Student: What is the starting design, and how does it sit on its target? It is a 69-residue minibinder against UPF0102 protein KU39_425 from Gammaproteobacteria.

Target: MRTKGSDAERYALSYLKKQGLMLLQQNYSCRFGEIDLVMQEHTDLIFIEVRYRKSALFGSPAATVNYKKQQRIIKTARHYLSKLSHTPNCRFDVIAITGSLLEWIQDAFQV

Starting binder: QRYRIIVMTDDGKPIVLTEEDLKNPKALRKILARLRRRMREAKAAGKNSDPVREMFFFIRRELKALEAQ

The two are predicted to dock like this:
């Protein structure tokens, strides 16, 4: 399980770098939760949740992050932002991975 | 605003599907042709093609729906 999660995270990171995003932090953690990837696109900060799935059923809610998880990610992102001297624009993205299939949902949820 | 990009990489050349592609029959036909080739290659190599096959059927369904409009 951890090996597949690590493989999914590495796959997501490699793809996102090819799309021009720059990695700022991996596996950021605080008392509120965890964020898999913190990346930058131009001047925007992107908080990314990477999910591994056994099967890809299009139309499935498998790419959806439930409200409780969203709130933990938001709190964790605020903790990350509190350390910065300037508050950049940011968004929350989800990457869902099934084998070699990658789904990137930009701006998947909002504060 | 939400965007969906679906990437398949089994030989290092990903197949990309955007929300705009899903509304373009010509784009979907091109993607279906690439997916069909990938399924044949996976079968010939004895590899699991389930994710590629699932994407193929999804896109074929979407194309049929567009053409019925």
């Amino acid at each position: 399980m951890r090996t597949k999660g690590s493989d999914a995270e590495r796959y997501a990171l490699s793809y996102l770098k090819k799309q021009g995003l720059m990695l700022l932090q991996q596996n950021y953690s605080c008392r509120f939760g965890e964020i898999d990837l913190v990346m930058q696109e131009h001047t925007d900060l992107i908080f990314i949740e990477v999910r591994y799935r056994k099967s890809a059923l299009f139309g499935s809610p498998a790419a959806t992050v439930n409200y409780k998880k969203q709130q933990r990610i938001i709190k964790t992102a605020r903790h990350y932002l509190s350390k910065l001297s300037h508050t950049p624009n940011c968004r929350f993205d989800v990457i869902a991975i099934t084998g070699s299939l990658l789904e990137w949902i930009q701006d998947a949820f909002q504060v | 605003q939400r965007y969906r990009i679906i990437v398949m990489t089994d030989d290092g050349k990903p197949i990309v599907l955007t929300e705009e592609d899903l509304k373009n029959p010509k784009a979907l036909r091109k993607i279906l042709a690439r997916l069909r080739r990938r399924m044949r290659e996976a079968k010939a190599a004895g590899k699991n093609s389930d994710p590629v096959r699932e994407m193929f059927f999804f896109i074929r369904r979407e194309l049929k729906a567009l053409e019925a409009q």

Tutor: The structures and binding effects here are all computed and would need confirming by experiment. The binder's first strand pairs with a target strand, with backbone hydrogen bonds from I5 to target W104 and from V7 to target L102. Binder R4 forms a salt bridge with target E103. Binder I6 and, on the third helix, M55 rest against target F58 and L101, while the binder's own F58 meets target F58.

Student: Is I to F at position 6 harmful or helpful to the complex?

Tutor: Harmful, the prediction says. I6 fits against target F58 and L101, but with phenylalanine the binder cannot be placed reliably. The ring may be too bulky for that space.

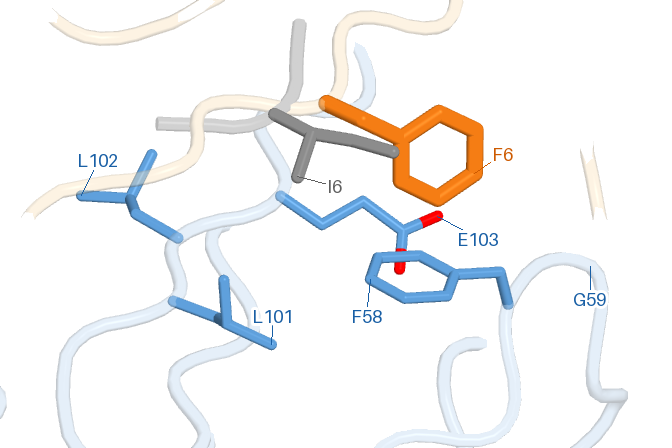
I to F at position 6, with the old side chain gray, the new one orange, and target residues including F58 and L101 blue. In every panel, a dashed line is a polar contact in that particular model; the text counts only contacts that most of the models share.

Student: If the binder carried E to F at position 54, would its binding get stronger?

Tutor: No, it is predicted to weaken. E54, on the third helix, hydrogen-bonds to the backbone of target A56. Phenylalanine's side chain cannot do that, which may be why no dependable arrangement emerges.

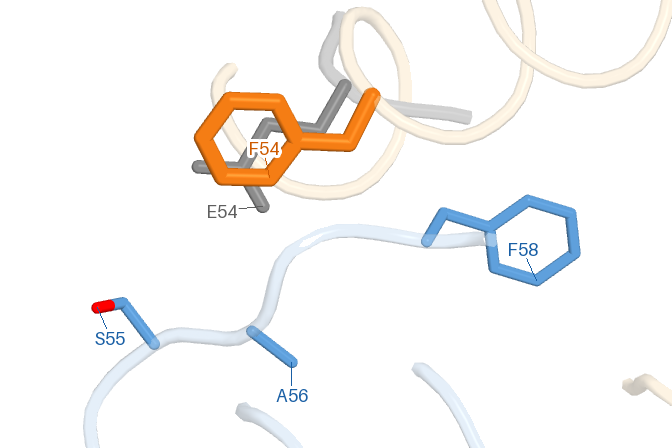
E to F at position 54, beside target S55, A56 and F58.

Student: Relative to the starting design, would R to Q at position 4 raise or lower binding?

Tutor: It is expected to raise it greatly, making this the best design so far. The salt bridge to target E103 goes. Instead, Q4 hydrogen-bonds to target Y15, lies against W104 and pairs with its backbone, while binder R2 pairs with target Q106. Since W104 previously paired with binder I5, the strand appears to slide by one residue, probably into a better fit.

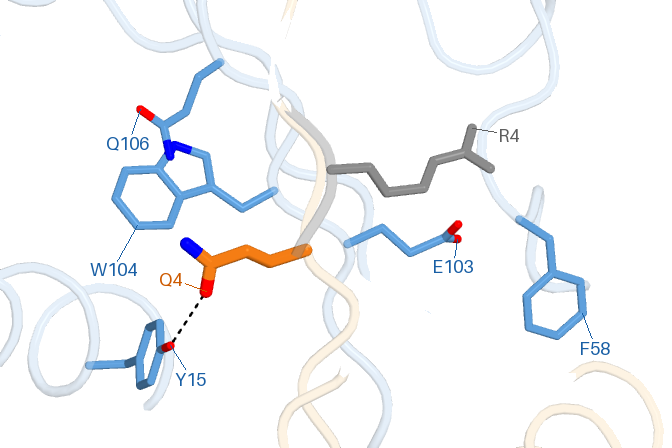
R to Q at position 4, with target Y15, E103 and W104.

Student: With Q4 carried forward, is the variant with P to M at position 14 going to bind worse?

Tutor: Yes, worse in the prediction. Either residue touches target Y15 from this loop, but binder M8 loses its packing on target S100, and M55 leaves target L101. Proline's rigidity may help hold the loop in shape.

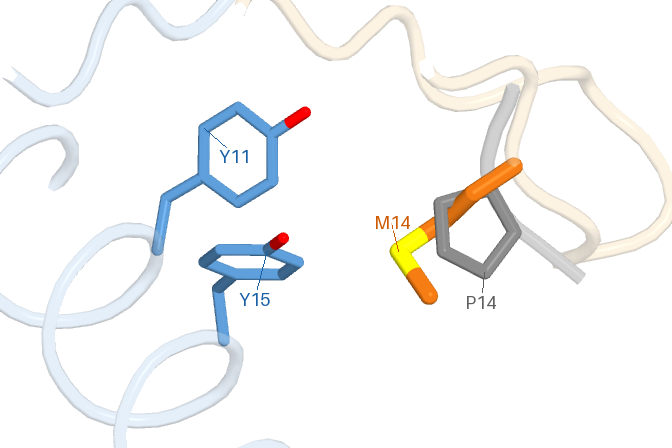
P to M at position 14, near target Y11 and Y15.

Student: Tell me plainly whether M to S at position 8 helps or harms binding.

Tutor: It harms predicted binding badly. M8, in the loop after the first strand, nestles against target Y11 and S100 and bonds to the S100 backbone. With serine, the binder's placement becomes uncertain. A small polar side chain probably cannot cover that surface.

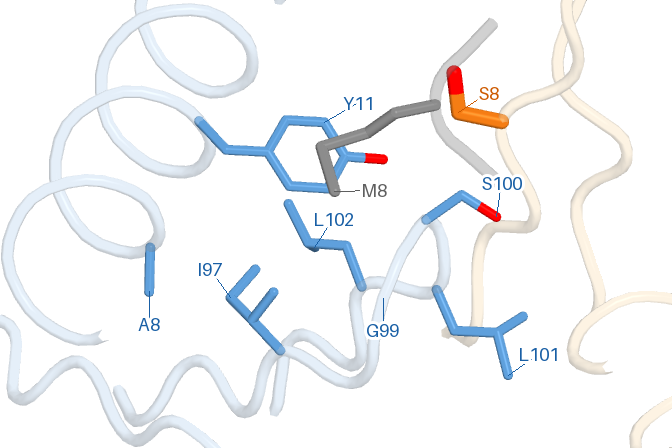
M to S at position 8, with target Y11, S100 and L102.

Student: Is F to I at binder position 58 harmful or helpful?

Tutor: Harmful, as modelled. Isoleucine still reaches target F58, and binder L22 and E62 join it there, but binder Y3 loses that ring and I5 loses target E103. The rearranged packing seems a poor substitute for two aromatic rings meeting.

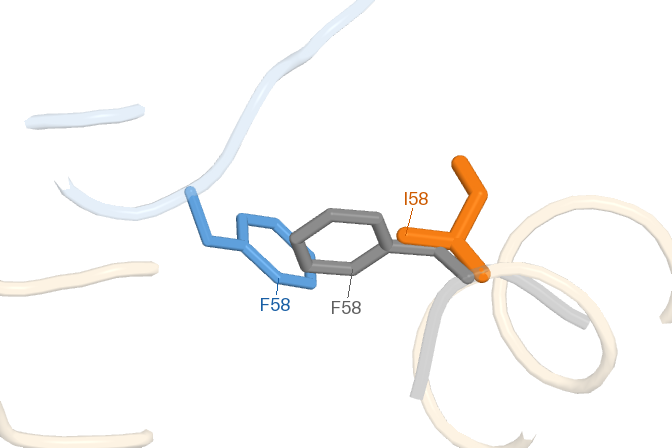
F to I at position 58, beside target F58, with the old binder overlaid on the new pose.

Student: Would V to S at position 16 make binding stronger?

Tutor: No, computed binding weakens. V16, on the second strand, leans on target Y15, whereas serine makes no lasting contact. Binder P14 also leaves Y15, and Q4 stops packing against target W104, so valine may support its neighbours.

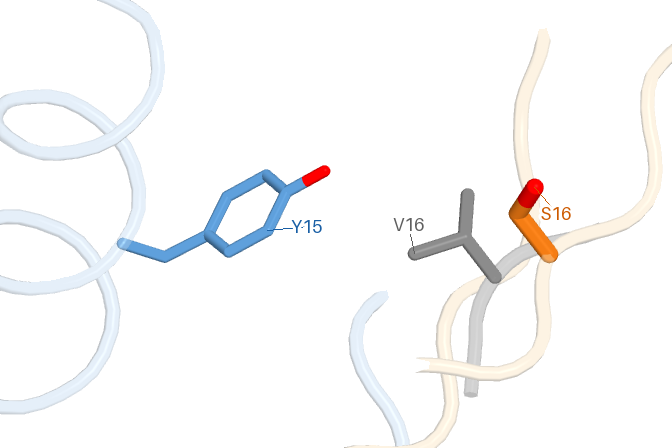
V to S at position 16, near target Y15.

Student: Against the best design so far, would P to L at position 51 raise or lower predicted binding?

Tutor: Lower it, most likely. P51, on the third helix, touches target T98 and L101, while leucine touches T98 and G99. Binder V7 gains target L101 but M55 loses it, suggesting that the larger side chain nudges the helix aside.

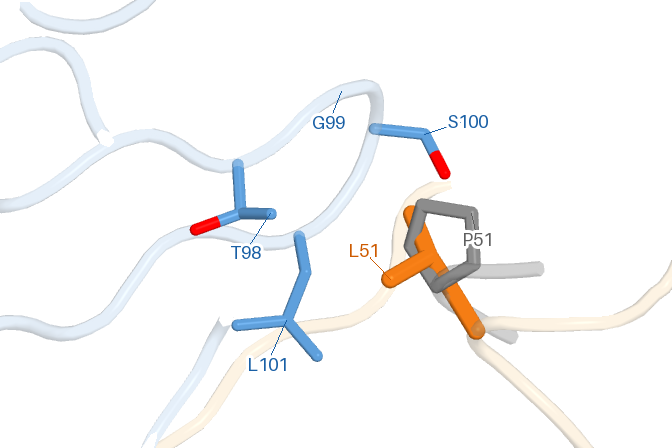
P to L at position 51, with target T98, G99 and L101.

Student: Is the variant with Q to M at position 4 going to bind worse?

Tutor: Yes, far worse by prediction, and no trustworthy pose emerges. Methionine is about as long as glutamine but lacks the polar tip that hydrogen-bonds to target Y15. That bond may help anchor the strand.

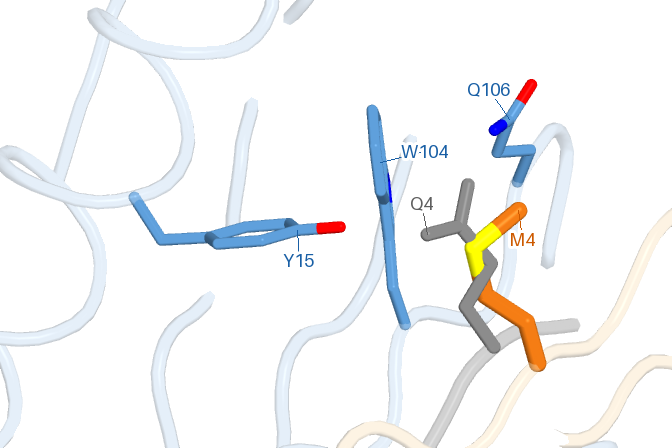
Q to M at position 4, beside target Y15, W104 and Q106.

Student: Plainly, does M to F at position 55 help or harm?

Tutor: It helps predicted binding and joins Q4 in the best design so far. Like methionine, phenylalanine sits against target F58 and L101, and its broad, rigid ring plausibly fills this hydrophobic patch better. Elsewhere, binder R38 on the second helix gains a hydrogen bond to target S100, and P51 loses target L101.

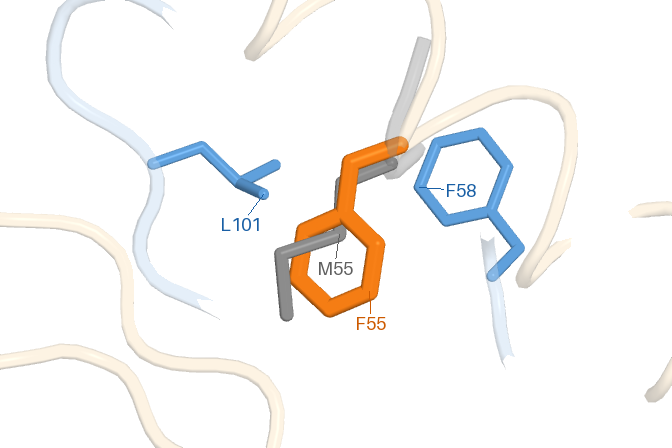
M to F at position 55, with target F58 and L101.

Student: On that new design, is M to I at position 8 harmful or helpful?

Tutor: Neither; the prediction is roughly neutral, so M8 stays. Isoleucine keeps the contacts with target Y11, S100 and L102 and the backbone bond, although binder Y3 loses its hold on target F58 and G59. Another sizeable hydrophobic residue apparently serves here.

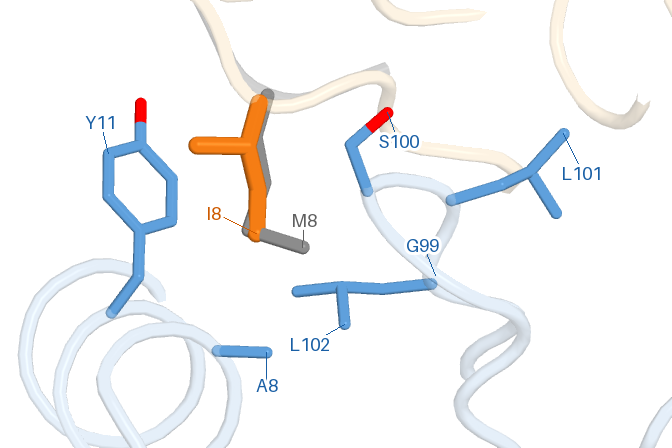
M to I at position 8, among target Y11, S100 and L102.

Student: If the binder carried I to S at position 6, would it bind more strongly?

Tutor: No, it is expected to bind much more weakly. I6 now lies against target Y15 and L102. Serine keeps Y15 and the backbone bond to L102 but loses the packing on that leucine, as does binder M8. Strand pairing seems insufficient without hydrophobic bulk over it.

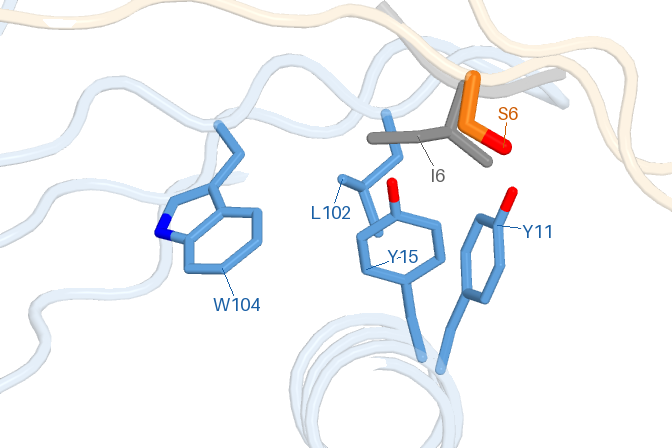
I to S at position 6, with target Y15, L102 and W104.

Student: Would V to I at position 7 be expected to raise or lower binding?

Tutor: Lower it, according to the prediction. V7 only grazes target S100 and L101. Isoleucine makes fuller contact with L101, but target S100 loses its packing with binder M8 and its hydrogen bond with R38. The added bulk may displace those neighbours.

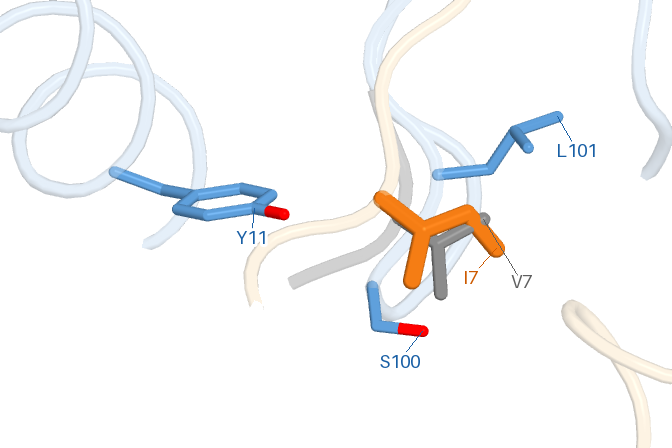
V to I at position 7, near target Y11, S100 and L101.

Student: Will the variant with I to K at position 5 bind worse?

Tutor: Yes, modelled binding is far worse. I5 sits among target F58, L101 and E103. Lysine gives up that packing, the binder shifts, and position 5 pairs with the backbone of target W104, as it did at the start. A charge is probably unwelcome in this largely hydrophobic spot.

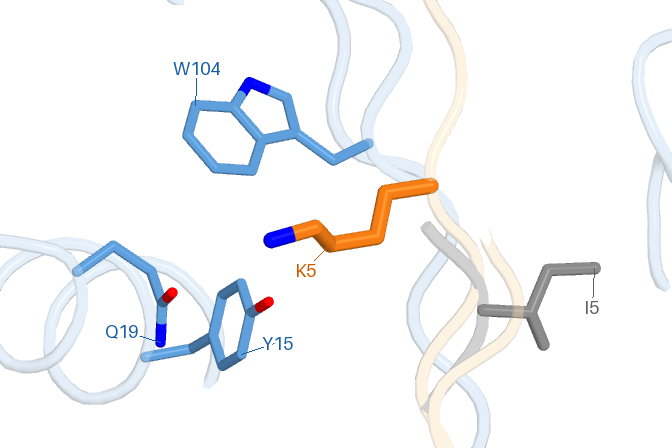
I to K at position 5, with target Y15, Q19 and W104 and the old binder overlaid on the new pose.

Student: Tell me whether M to Q at position 8 helps or harms.

Tutor: It harms computed binding. Glutamine keeps target Y11 but loses S100 and L102, including the backbone bond, and binder Q4 loses its hydrogen bond to target Y15. Taken with serine and isoleucine, this suggests that hydrophobic character matters more than length.

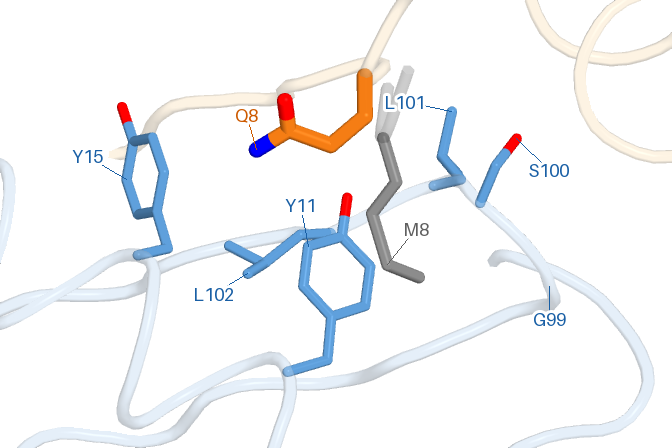
M to Q at position 8, beside target Y11, S100 and L102.

Student: Is Q to G at position 1 harmful or helpful to the complex?

Tutor: Neither, as predicted binding hardly changes, and Q1 stays. Glutamine rests on target I105, whereas glycine just brushes Q106 and D107. This contact at the chain's tip seems to contribute little.

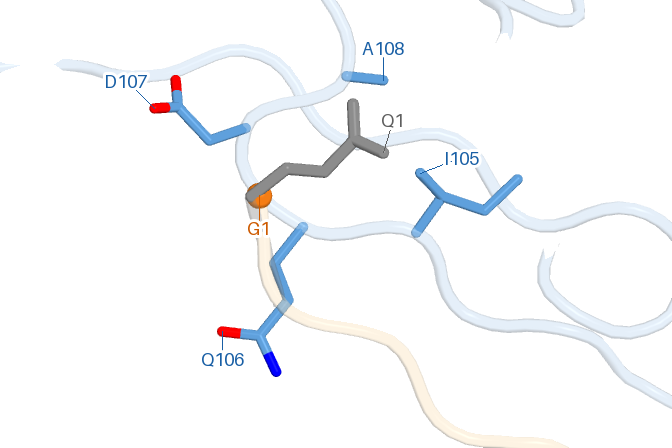
Q to G at position 1, near target I105, Q106 and D107.

Student: With R to T at position 2, would binding get stronger?

Tutor: No, it is expected to stay about the same, so R2 remains. Threonine loses the packing against target Q106 but keeps the backbone bond to it, which is probably what matters here. Binder Y3 also loses packing on target F58 and E103, with no evident cost.

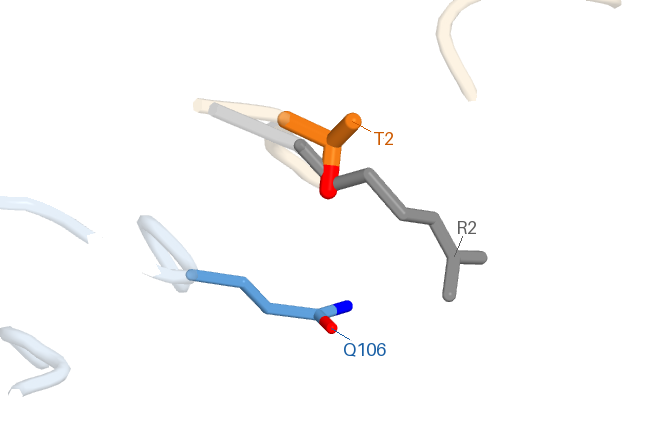
R to T at position 2, beside target Q106.

Student: Relative to the best design so far, would Q to E at position 4 raise or lower binding?

Tutor: Neither; predicted binding is about unchanged, and Q4 is kept. Glutamate preserves the hydrogen bond to target Y15, along with the pairing and packing at W104. Both side chains can accept a hydrogen bond from tyrosine, which may set them apart from arginine and methionine.

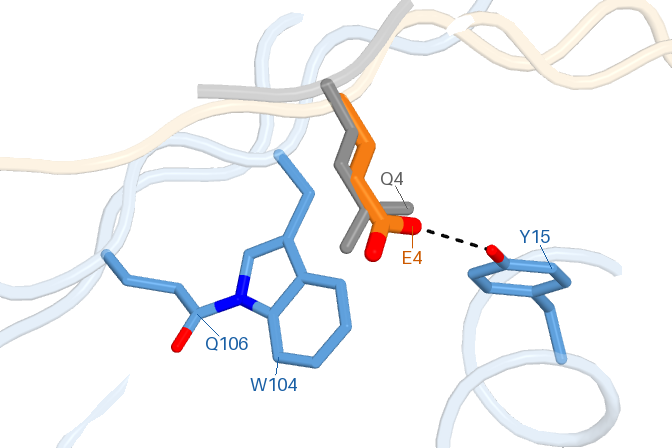
Q to E at position 4, with target Y15, W104 and Q106.

Student: Is the variant with F to L at binder position 58 going to bind worse?

Tutor: Yes, far worse as computed. Leucine still meets target F58, now alongside binder I59, but Y3 leaves that ring, R38 loses its bond to target S100, and P51 leaves target T98. Isoleucine also fell short, so the aromatic ring may help seat the binder. The contacts don't clearly explain the size of this drop.

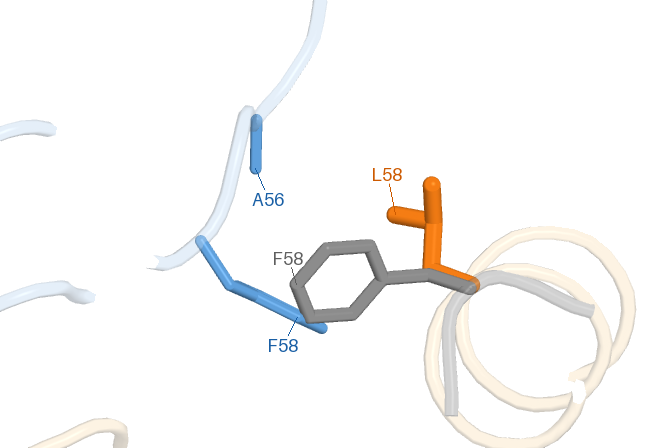
F to L at position 58, near target A56 and F58, with the old binder overlaid on the new pose.

Student: Which design comes out best overall?

Tutor: The one with two mutations, R to Q at position 4 and M to F at position 55. It is predicted to bind far better than the start, and its interface is modelled with confidence.

Final binder: QRYQIIVMTDDGKPIVLTEEDLKNPKALRKILARLRRRMREAKAAGKNSDPVREFFFFIRRELKALEAQ

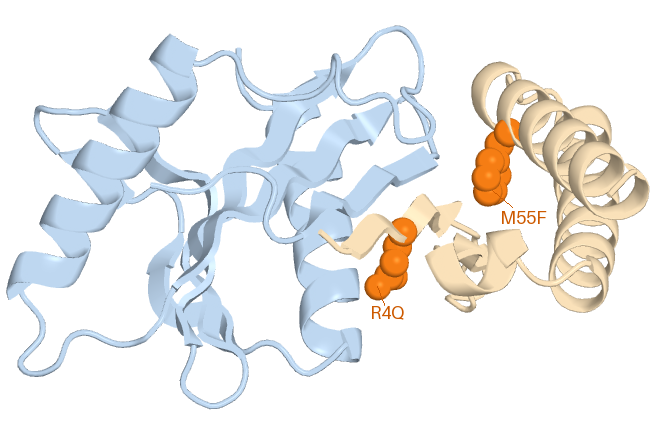
The whole final complex, with the target pale blue, the binder pale orange and the side chains that differ from the start as orange spheres.

Student: So what does this target want from a binder?

Tutor: The predictions favor backbone pairing from binder positions 2, 4, 6 and 8 to target Q106, W104, L102 and S100. On one face, they favor glutamine or glutamate at position 4 to hydrogen-bond with target Y15, isoleucine at 6 over target Y15 and L102, and methionine or isoleucine at 8 against target Y11. Binder P14 and V16 appear to support that face.

On the other face, they favor hydrophobic cover for target F58 and L101, from isoleucine at binder position 5 and phenylalanines at 55 and 58. Positions 1 and 2 tolerate the mutations tried. The changes to avoid are arginine or methionine at 4, polar or charged residues at 5, 6 and 8, extra bulk at 7 or 51, and an aliphatic replacement for the binder's ring at 58.